The target is a DUF2513 domain-containing protein from Bacillota, and the chain used here may be a single domain of it. Its sequence is: MKLDISCVRSILLTVEKYETIYDPVSFAEEPYNYYKDYLDSYDIDQILYHVQYCIKAGLLSDVCDTKSWGHTNFDCCLEPFGHDFLANTRTDEKWNLTQTIFSKVGGASLKALSAIAEGVTTALANKYLPAEISKIPI

The site combines a loop of acidic and aromatic residues, the exposed faces of several strands, the edges of two helices and a loop bearing a tryptophan. The binder is a nanobody of 118 residues, which starts as: ELQLVESGGGLVQAGGSLTVSCAASGFTLSIFSMGWSRQAPGKERELVAYINRPGFANYEDTVKGRFTISRDNAKNTLYLQMNSLKPEDTAMYYCARRLRRRGPFDYWGQGTQVTVSG

Modelled complex:
């Protein structure tokens, strides 16, 4: 299955929204269509594929204690790297630039995506920084 | 103080149905994932169902299609509807909650006994 970076971001947004100090966010074959406010456009196979990829990439951790249930399921917590990714892609400006650059450079990994998102954040900071600093009284 | 009090257990014939309940106090159960675990004699406690915060349910394979977890937020009560009961479903049933997000369902009540004969 091809990497869908919008699916990745939607999964991370879902985990950010619903994880609490008491509960991880569950993804399982049944029921599918969990947490539709970010994931309505993806089928369960896409969601589970990308959840597993996010875990292997270190964006999520899996703390599931139901692995013996005979079907695919994950209980996810958002890791610091996943928080950083969302911070670097929070605004439409950051996300749209990140997607455009990822496509133009033929990006194929979450590591490349994360590096581009960080670079976009830095570039935007450098673009706006001179003007914002000139407003600070001395 | 956190409390989980199970009730509704009893003796039932194979193929029969039973609903067990769990009254929660000291917290609002709808903002947590809630589960049902069971422990048969000489066996380890096993989670068989849970309902997550948005209200979606998951089941262990041997109970899927026969058991239904649900909740009543107004009564702060969790339910397990058990249909097509088998002798191997005989166990002490516990409602359960996590104490922390990186932990198991490790906070539970005193349990209610379900015995399936035949």
């Amino acid at each position: 299955m091809k990497l869908d970076i919008s699916c990745v971001r939607s999964i991370l947004l879902t985990v950010e929204k619903y994880e609490t100090i008491y509960d991880p966010v569950s993804f399982a074959e049944e029921p599918y269509n969990y947490y539709k406010d970010y994931l309505d456009s993806y089928d369960i196979d896409q969601i589970l594929y990308h959840v597993q990829y996010c875990i292997k990439a270190g964006l999520l951790s899996d703390v599931c204690d139901t692995k013996s249930w005979g079907h695919t399921n994950f209980d996810c917590c958002l890791e610091p790297f996943g928080h950083d990714f969302l911070a670097n892609t929070r605004t439409d400006e950051k996300w749209n630039l990140t997607q455009t650059i990822f496509s133009k450079v033929g990006g194929a990994s979450l590591k490349a995506l994360s590096a581009i998102a960080e670079g976009v954040t830095t570039a935007l900071a450098n673009k706006y920084l001179p003007a914002e600093i000139s407003k600070i009284p001395i | 103080e956190l409390q989980l009090v199970e009730s509704g257990g009893g003796l039932v014939q194979a193929g029969g149905s039973l609903t067990v309940s769990c009254a929660a106090s000291g917290f609002t159960l709808s903002i947590f994932s809630m589960g049902w675990s069971r422990q048969a004699p000489g066996k380890e406690r096993e989670l068989v169902a849970y309902i997550n915060r948005p209200g979606f349910a998951n089941y262990e394979d041997t109970v899927k299609g026969r058991f239904t977890i649900s909740r009543d937020n107004a009564k702060n009560t969790l339910y397990l509807q058990m249909n097509s009961l088998k002798p191997e479903d005989t166990a002490m049933y516990y409602c359960a909650r996590r104490l922390r997000r990186r932990g198991p369902f490790d906070y539970w009540g005193q349990g209610t006994q379900v015995t399936v004969s035949g």

Residues are numbered sequentially along each chain, without an antibody numbering scheme. All structures and effects on binding are computed rather than measured, and they may be mistaken.

In the starting model, the binder's CDR1 meets target Y22 and D23. Its CDR2 lies across target Y18, S26 and Y34, and joins nearby framework residues in surrounding target W69. From CDR3, R98, R101 and R102 reach the target's acidic side chains. Each trial alters the working design, meaning the best design so far, and is compared with it.

The first trial, R98->Y, is predicted to weaken binding. In the starting design this CDR3 arginine forms salt bridges with target D23 and D75 and rests against P24. Tyrosine is neutral and less flexible, so it plausibly suits these carboxylates less well. The variant cannot be placed reliably on the target, however, and its contacts are unknown.

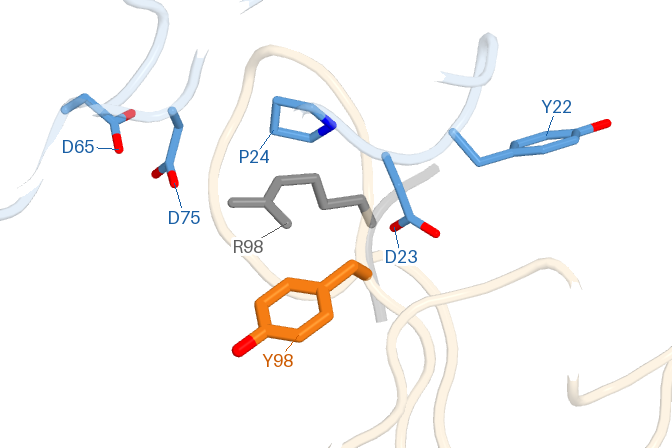
The R98->Y replacement beside target D23, P24 and D75, with the old side chain in gray, the new one in orange and target residues in blue. Each close-up shows one of several predicted models, with close polar atoms joined by dashes; the text goes by what most predictions agree on, which may be fewer bonds.

Trial 2 combines F56->T/R101->T, and the pair is expected to weaken binding. Binder F56 in CDR2 lies against target P31 and Y34, while binder R101 stretches along target I21, Y22, D23 and C77 and pairs with E19. Short, branched threonines would probably cover less of both surfaces, but no dependable pose emerges, and neither replacement can be blamed alone.

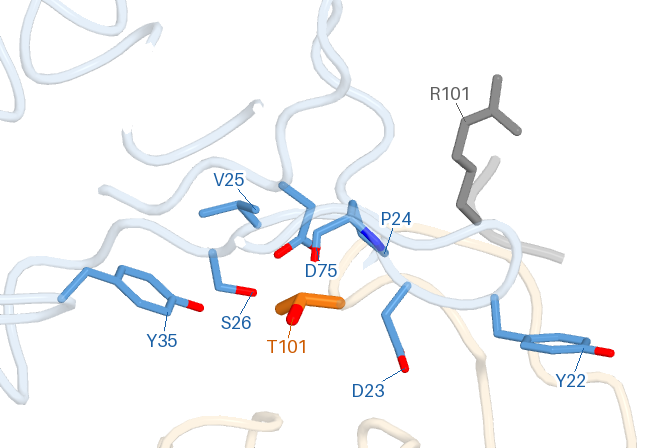
R101->T, with the variant laid onto the earlier design's pose, near target Y22, D23 and P24.

In trial 3, R53->H is predicted to strengthen binding greatly. The CDR2 arginine only grazes target K17, Y18 and T20. Histidine hydrogen-bonds to the backbone of target Y18 and settles against T20 and D23, while its own backbone bonds to D23. A compact polar ring seems to fit this spot better than a long charged chain. Elsewhere, binder I31 gains contact with target Y22, and binder R98 gives up its salt bridge to target D23. H53 joins the working design.

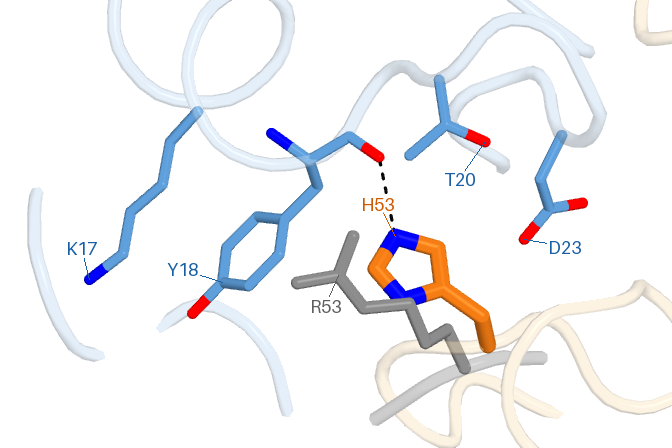
R53->H with target K17, Y18, T20 and D23.

Y50->S, in trial 4, sharply weakens predicted binding. This CDR2 tyrosine hydrogen-bonds to target S26 and D75 and lies against S26 and W69. Serine keeps a hydroxyl but makes neither bond and scarcely reaches W69. The ring probably serves both as a packing surface and as a spacer that delivers the hydroxyl to the target's strands.

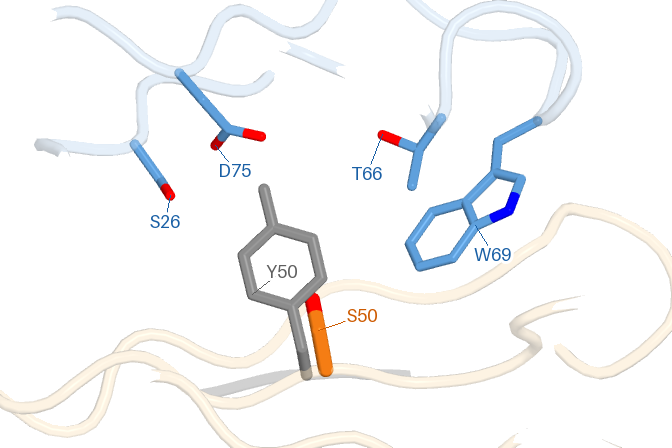
Y50->S with target S26, W69 and D75.

Trial 5 introduces F32->K/H53->M and is predicted to weaken binding severely. Binder F32 in CDR1 had offered an aromatic face to target Y22, and binder H53 had hydrogen-bonded to the backbone of target Y18. Lysine lacks the ring, and methionine lacks the polar nitrogens. Either loss could matter, but the variant has no trustworthy pose from which to judge.

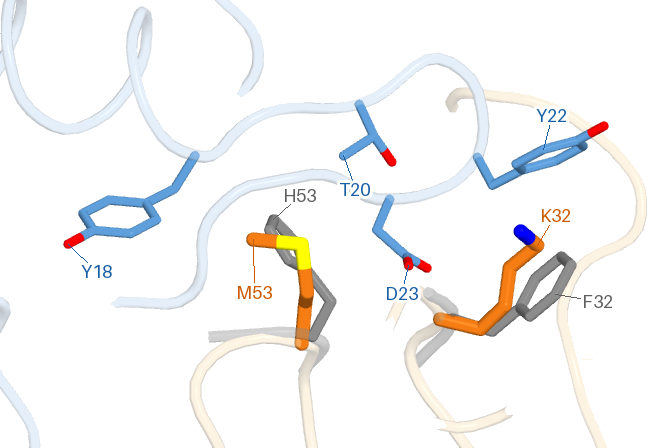
F32->K/H53->M near target Y18, T20, Y22 and D23.

With I31->L/H53->F, trial 6 also greatly weakens computed binding. Leucine shifts the branch point of the CDR1 side chain that touches target Y22. Phenylalanine keeps a ring beside target T20 and D23, but a larger one that cannot make histidine's hydrogen bonds. Lost polarity is a reasonable suspect, although the pose is uncertain and the two effects cannot be separated.

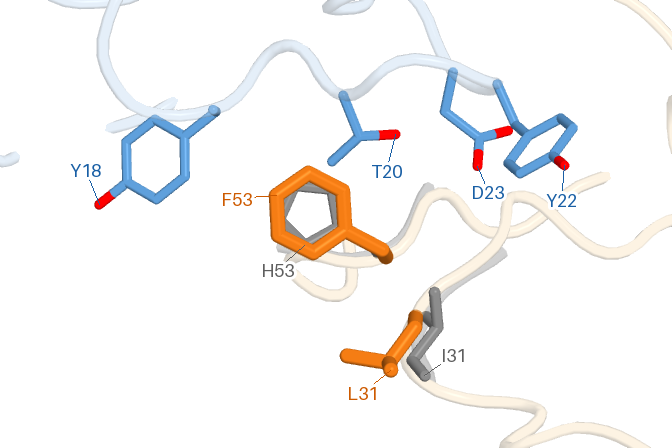
I31->L/H53->F near target Y18, T20, Y22 and D23.

Trial 7, Y50->T, is expected to weaken binding. Like serine, threonine loses the hydrogen bonds to target S26 and D75 and only brushes W69. The penalty is milder than with serine, a difference the contacts at this position do not explain. Both results suggest that a hydroxyl held close to the backbone cannot stand in for tyrosine.

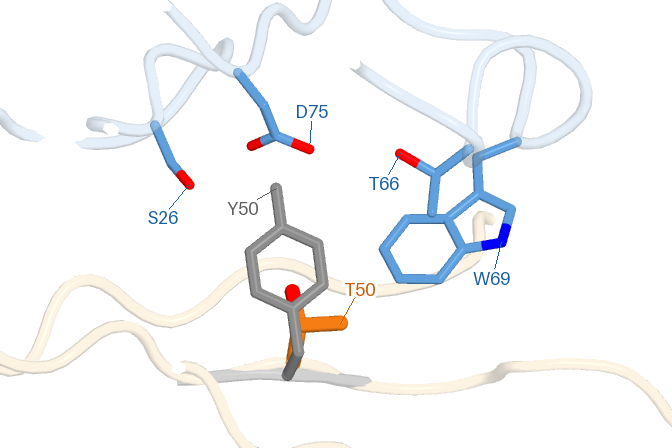
Y50->T with target S26, W69 and D75.

The replacements of trial 8, G55->Q/R101->W, together weaken modelled binding. At CDR2 position 55, glycine and glutamine alike make only marginal contact with target Y34. Binder R101 had run along target E19, I21, D23, P24 and C77, pairing backbone to backbone with I21 and Y22. Tryptophan retains only the packing against I21. Its broad ring may be unable to follow the same path, though this trial does not isolate it.

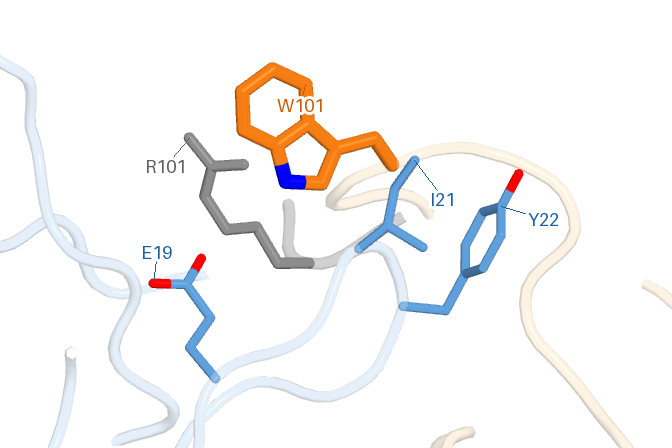
R101->W, with the old binder laid onto the new pose, beside target E19, I21 and Y22.

Trial 9 makes F32->Y/Y59->R, which is predicted to strengthen binding. The binder's new Y32 rests on target Y22 as phenylalanine did. In CDR2, R59 remains peripheral, skimming target W69 and H71 as the tyrosine did and approaching E30 without a salt bridge. Nearby, binder D61 gains a backbone hydrogen bond with target W69 and packing against H71. A closer fit to that loop may account for the gain, but neither replacement can claim it alone. Both enter the working design.

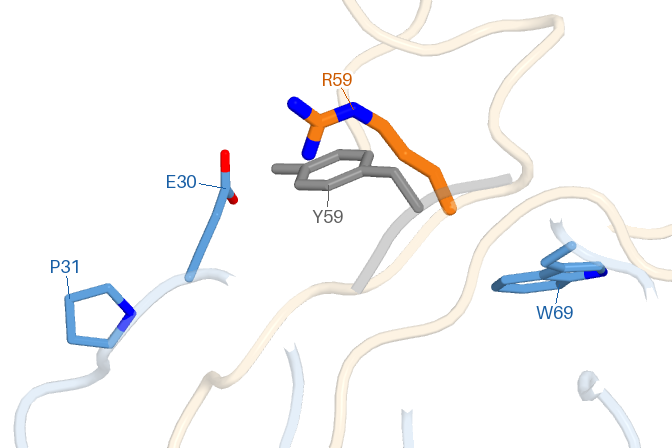
Y59->R with target E30, P31 and W69.

In trial 10, N52->H is expected to weaken binding substantially. This CDR2 asparagine sits near target D23, P24 and S26 while hardly touching them. The variant yields no reliable pose, so the cause is unclear. One possibility is that the gap is too narrow for a ring, since light contact need not mean spare room.

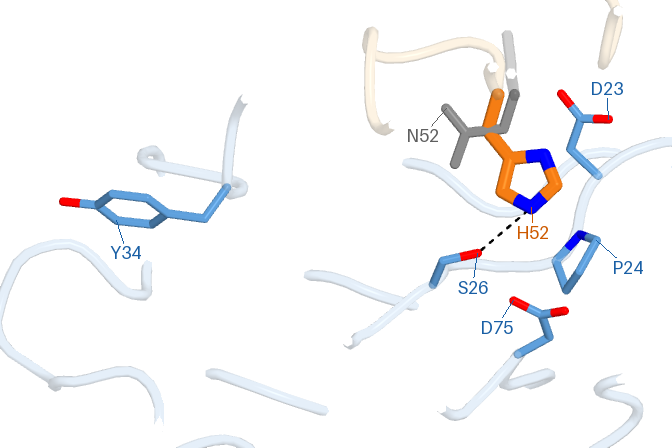
N52->H near target D23, P24 and S26.

Predicted binding weakens with H53->L in trial 11. In the working design, histidine lies against target Y18 and D23 and bonds to D23 through both side chain and backbone. Leucine makes only glancing contact with Y18, T20 and D23. Binder S33 and R98 gain interactions with target D23, apparently too little to compensate. This single replacement supports the inference that histidine's shape and polarity suit the position.

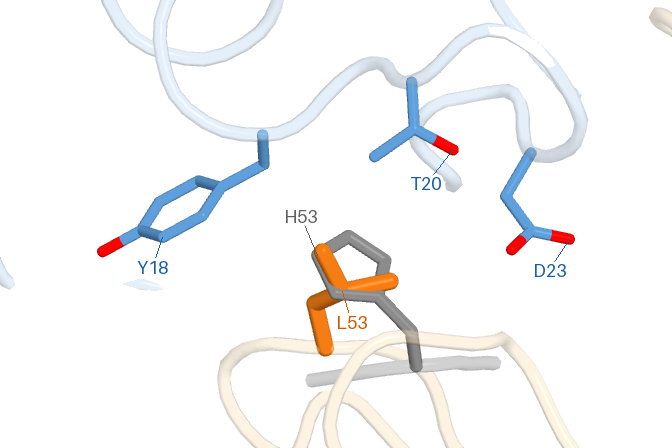
H53->L with target Y18, T20 and D23.

Trial 12, S33->T, is predicted to weaken binding greatly. The CDR1 serine hydrogen-bonds to target D23, and threonine keeps that bond and adds one from its backbone, so the local contacts do not explain the loss. Binder R98, however, leaves target P24 and D75 and pairs with D65. The added methyl group may act indirectly by displacing this arginine.

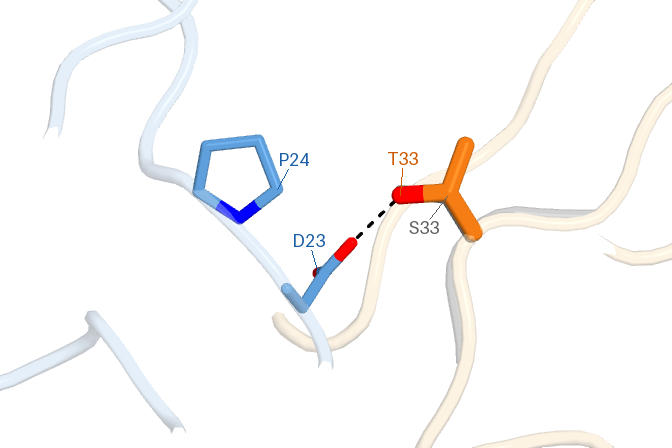
S33->T beside target D23 and P24.

R101->D, in trial 13, weakens computed binding. The arginine's extended packing, its salt bridge with target E19 and its backbone bonds to I21 and Y22 give way to a faint contact with I21. Binder R102 also moves, leaving target S61, V63 and E79 for E19 and P24. Either the reversed charge or the shorter side chain could be responsible.

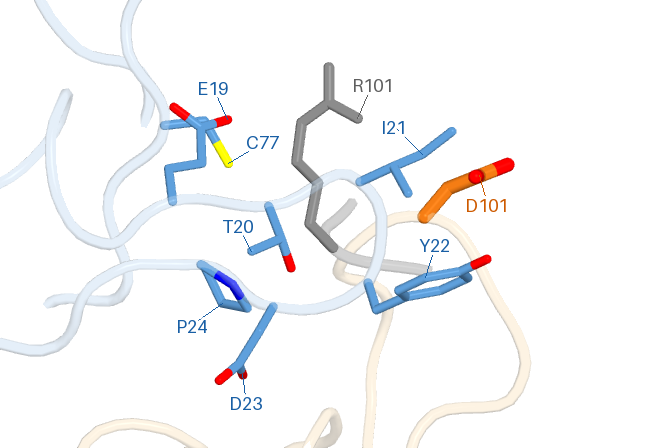
R101->D with target E19 through P24 and C77.

Trial 14, R101->E, leaves predicted binding about the same. Glutamate forfeits the salt bridge and brings a like charge close to target E19, yet it still lies along E19, I21, D23, P24 and C77 and keeps the backbone bond to I21. Since it differs from aspartate by one methylene, reach and packing appear to count for more here than charge. The working design retains R101.

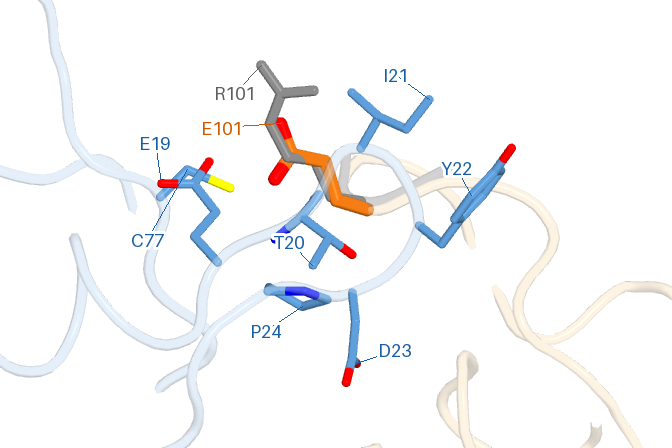
R101->E with target E19 through P24 and C77.

In trial 15, N52->R is predicted to weaken binding severely. Where asparagine made little contact, arginine adds a hydrogen bond to target S26 and a salt bridge with D75. But binder H53 loses its packing and backbone bond with target D23, and framework L47 loses its backbone bond to target W69. The long side chain seems to make its new contacts at the expense of the surrounding fit, consistent with limited room at this position.

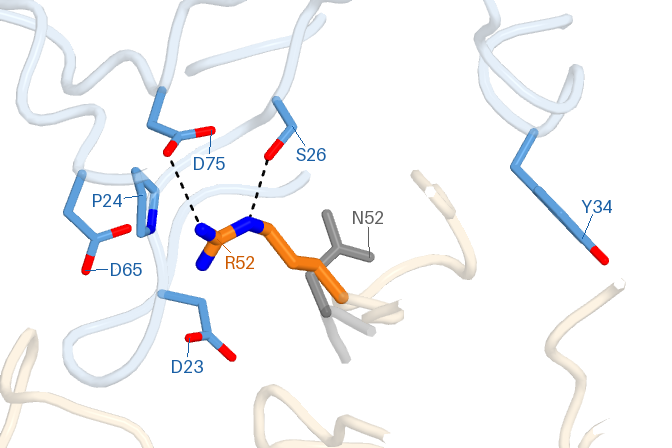
N52->R with target D23, S26 and D75.

Modelled binding weakens sharply with S33->Y in trial 16. Tyrosine presses against target D23 without serine's hydrogen bond, and binder I31 and H53 lose their packing with target Y22 and Y18, respectively. As with threonine, binder R98 takes up a salt bridge with target D65. Both variants suggest that extra bulk here disturbs the neighbouring contacts.

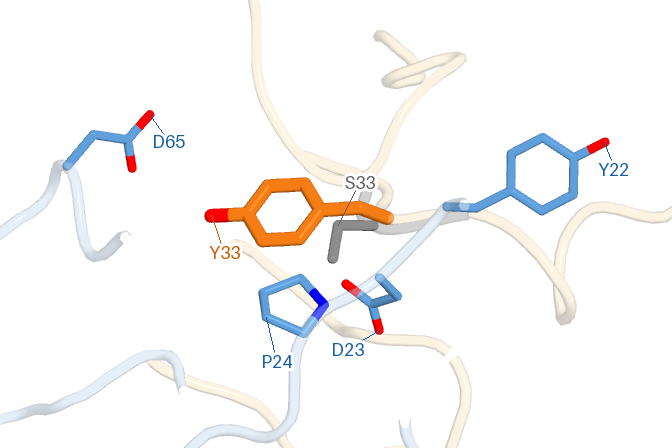
S33->Y near target Y22, D23, P24 and D65.

Trial 17, Y50->D, is expected to weaken binding greatly. It removes the ring that meets target W69 and the hydroxyl that bonds to S26 and D75. Aspartate is short, like the other replacements tried here, and might also be repelled by D75, although the variant's placement is too uncertain to show this.

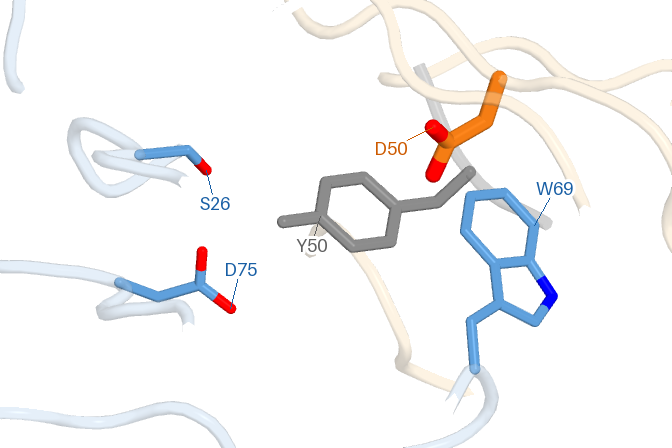
Y50->D with target S26, W69 and D75.

The best design overall carries F32->Y/R53->H/Y59->R. It is predicted to bind far more strongly than the starting design, with moderate confidence in the modelled interface. Its sequence is: ELQLVESGGGLVQAGGSLTVSCAASGFTLSIYSMGWSRQAPGKERELVAYINHPGFANREDTVKGRFTISRDNAKNTLYLQMNSLKPEDTAMYYCARRLRRRGPFDYWGQGTQVTVSG

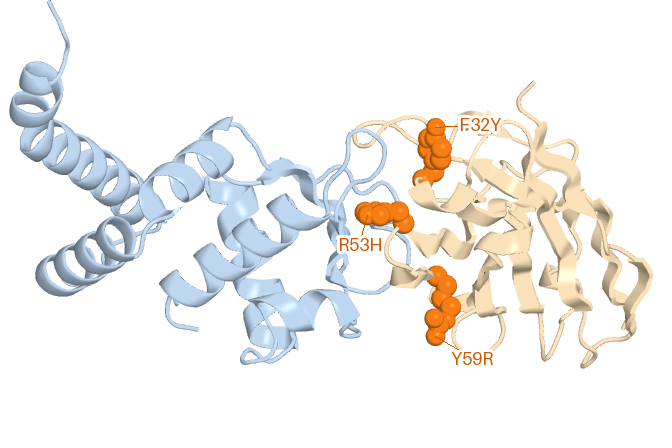
The final complex, with the target in pale blue, the binder in pale orange and the side chains from F32->Y/R53->H/Y59->R as orange spheres.

Against this target, the predictions favor a binder that fits closely around the loop containing D23 while also holding W69. At binder position 53 they favor histidine, compact and able to hydrogen-bond, over arginine or a purely hydrophobic residue. At position 50 they favor tyrosine, which spans target W69, S26 and D75 as the short replacements do not. Binder Y32 and R59 are supported as a pair. Binder F56 covers target S26, A28, Y32 and Y34, and binder L47, N58, E60 and D61 surround target W69, though none of these is tested alone.

In CDR3, the predictions favor arginine at 98, facing target D75, and a long, flexible side chain at 101, where arginine and glutamate serve about equally. Binder S33 and N52 are best left small. The changes to avoid are shortening positions 50 and 101 and enlarging positions 33 and 52, even when the larger residue offers a new hydrogen bond or salt bridge.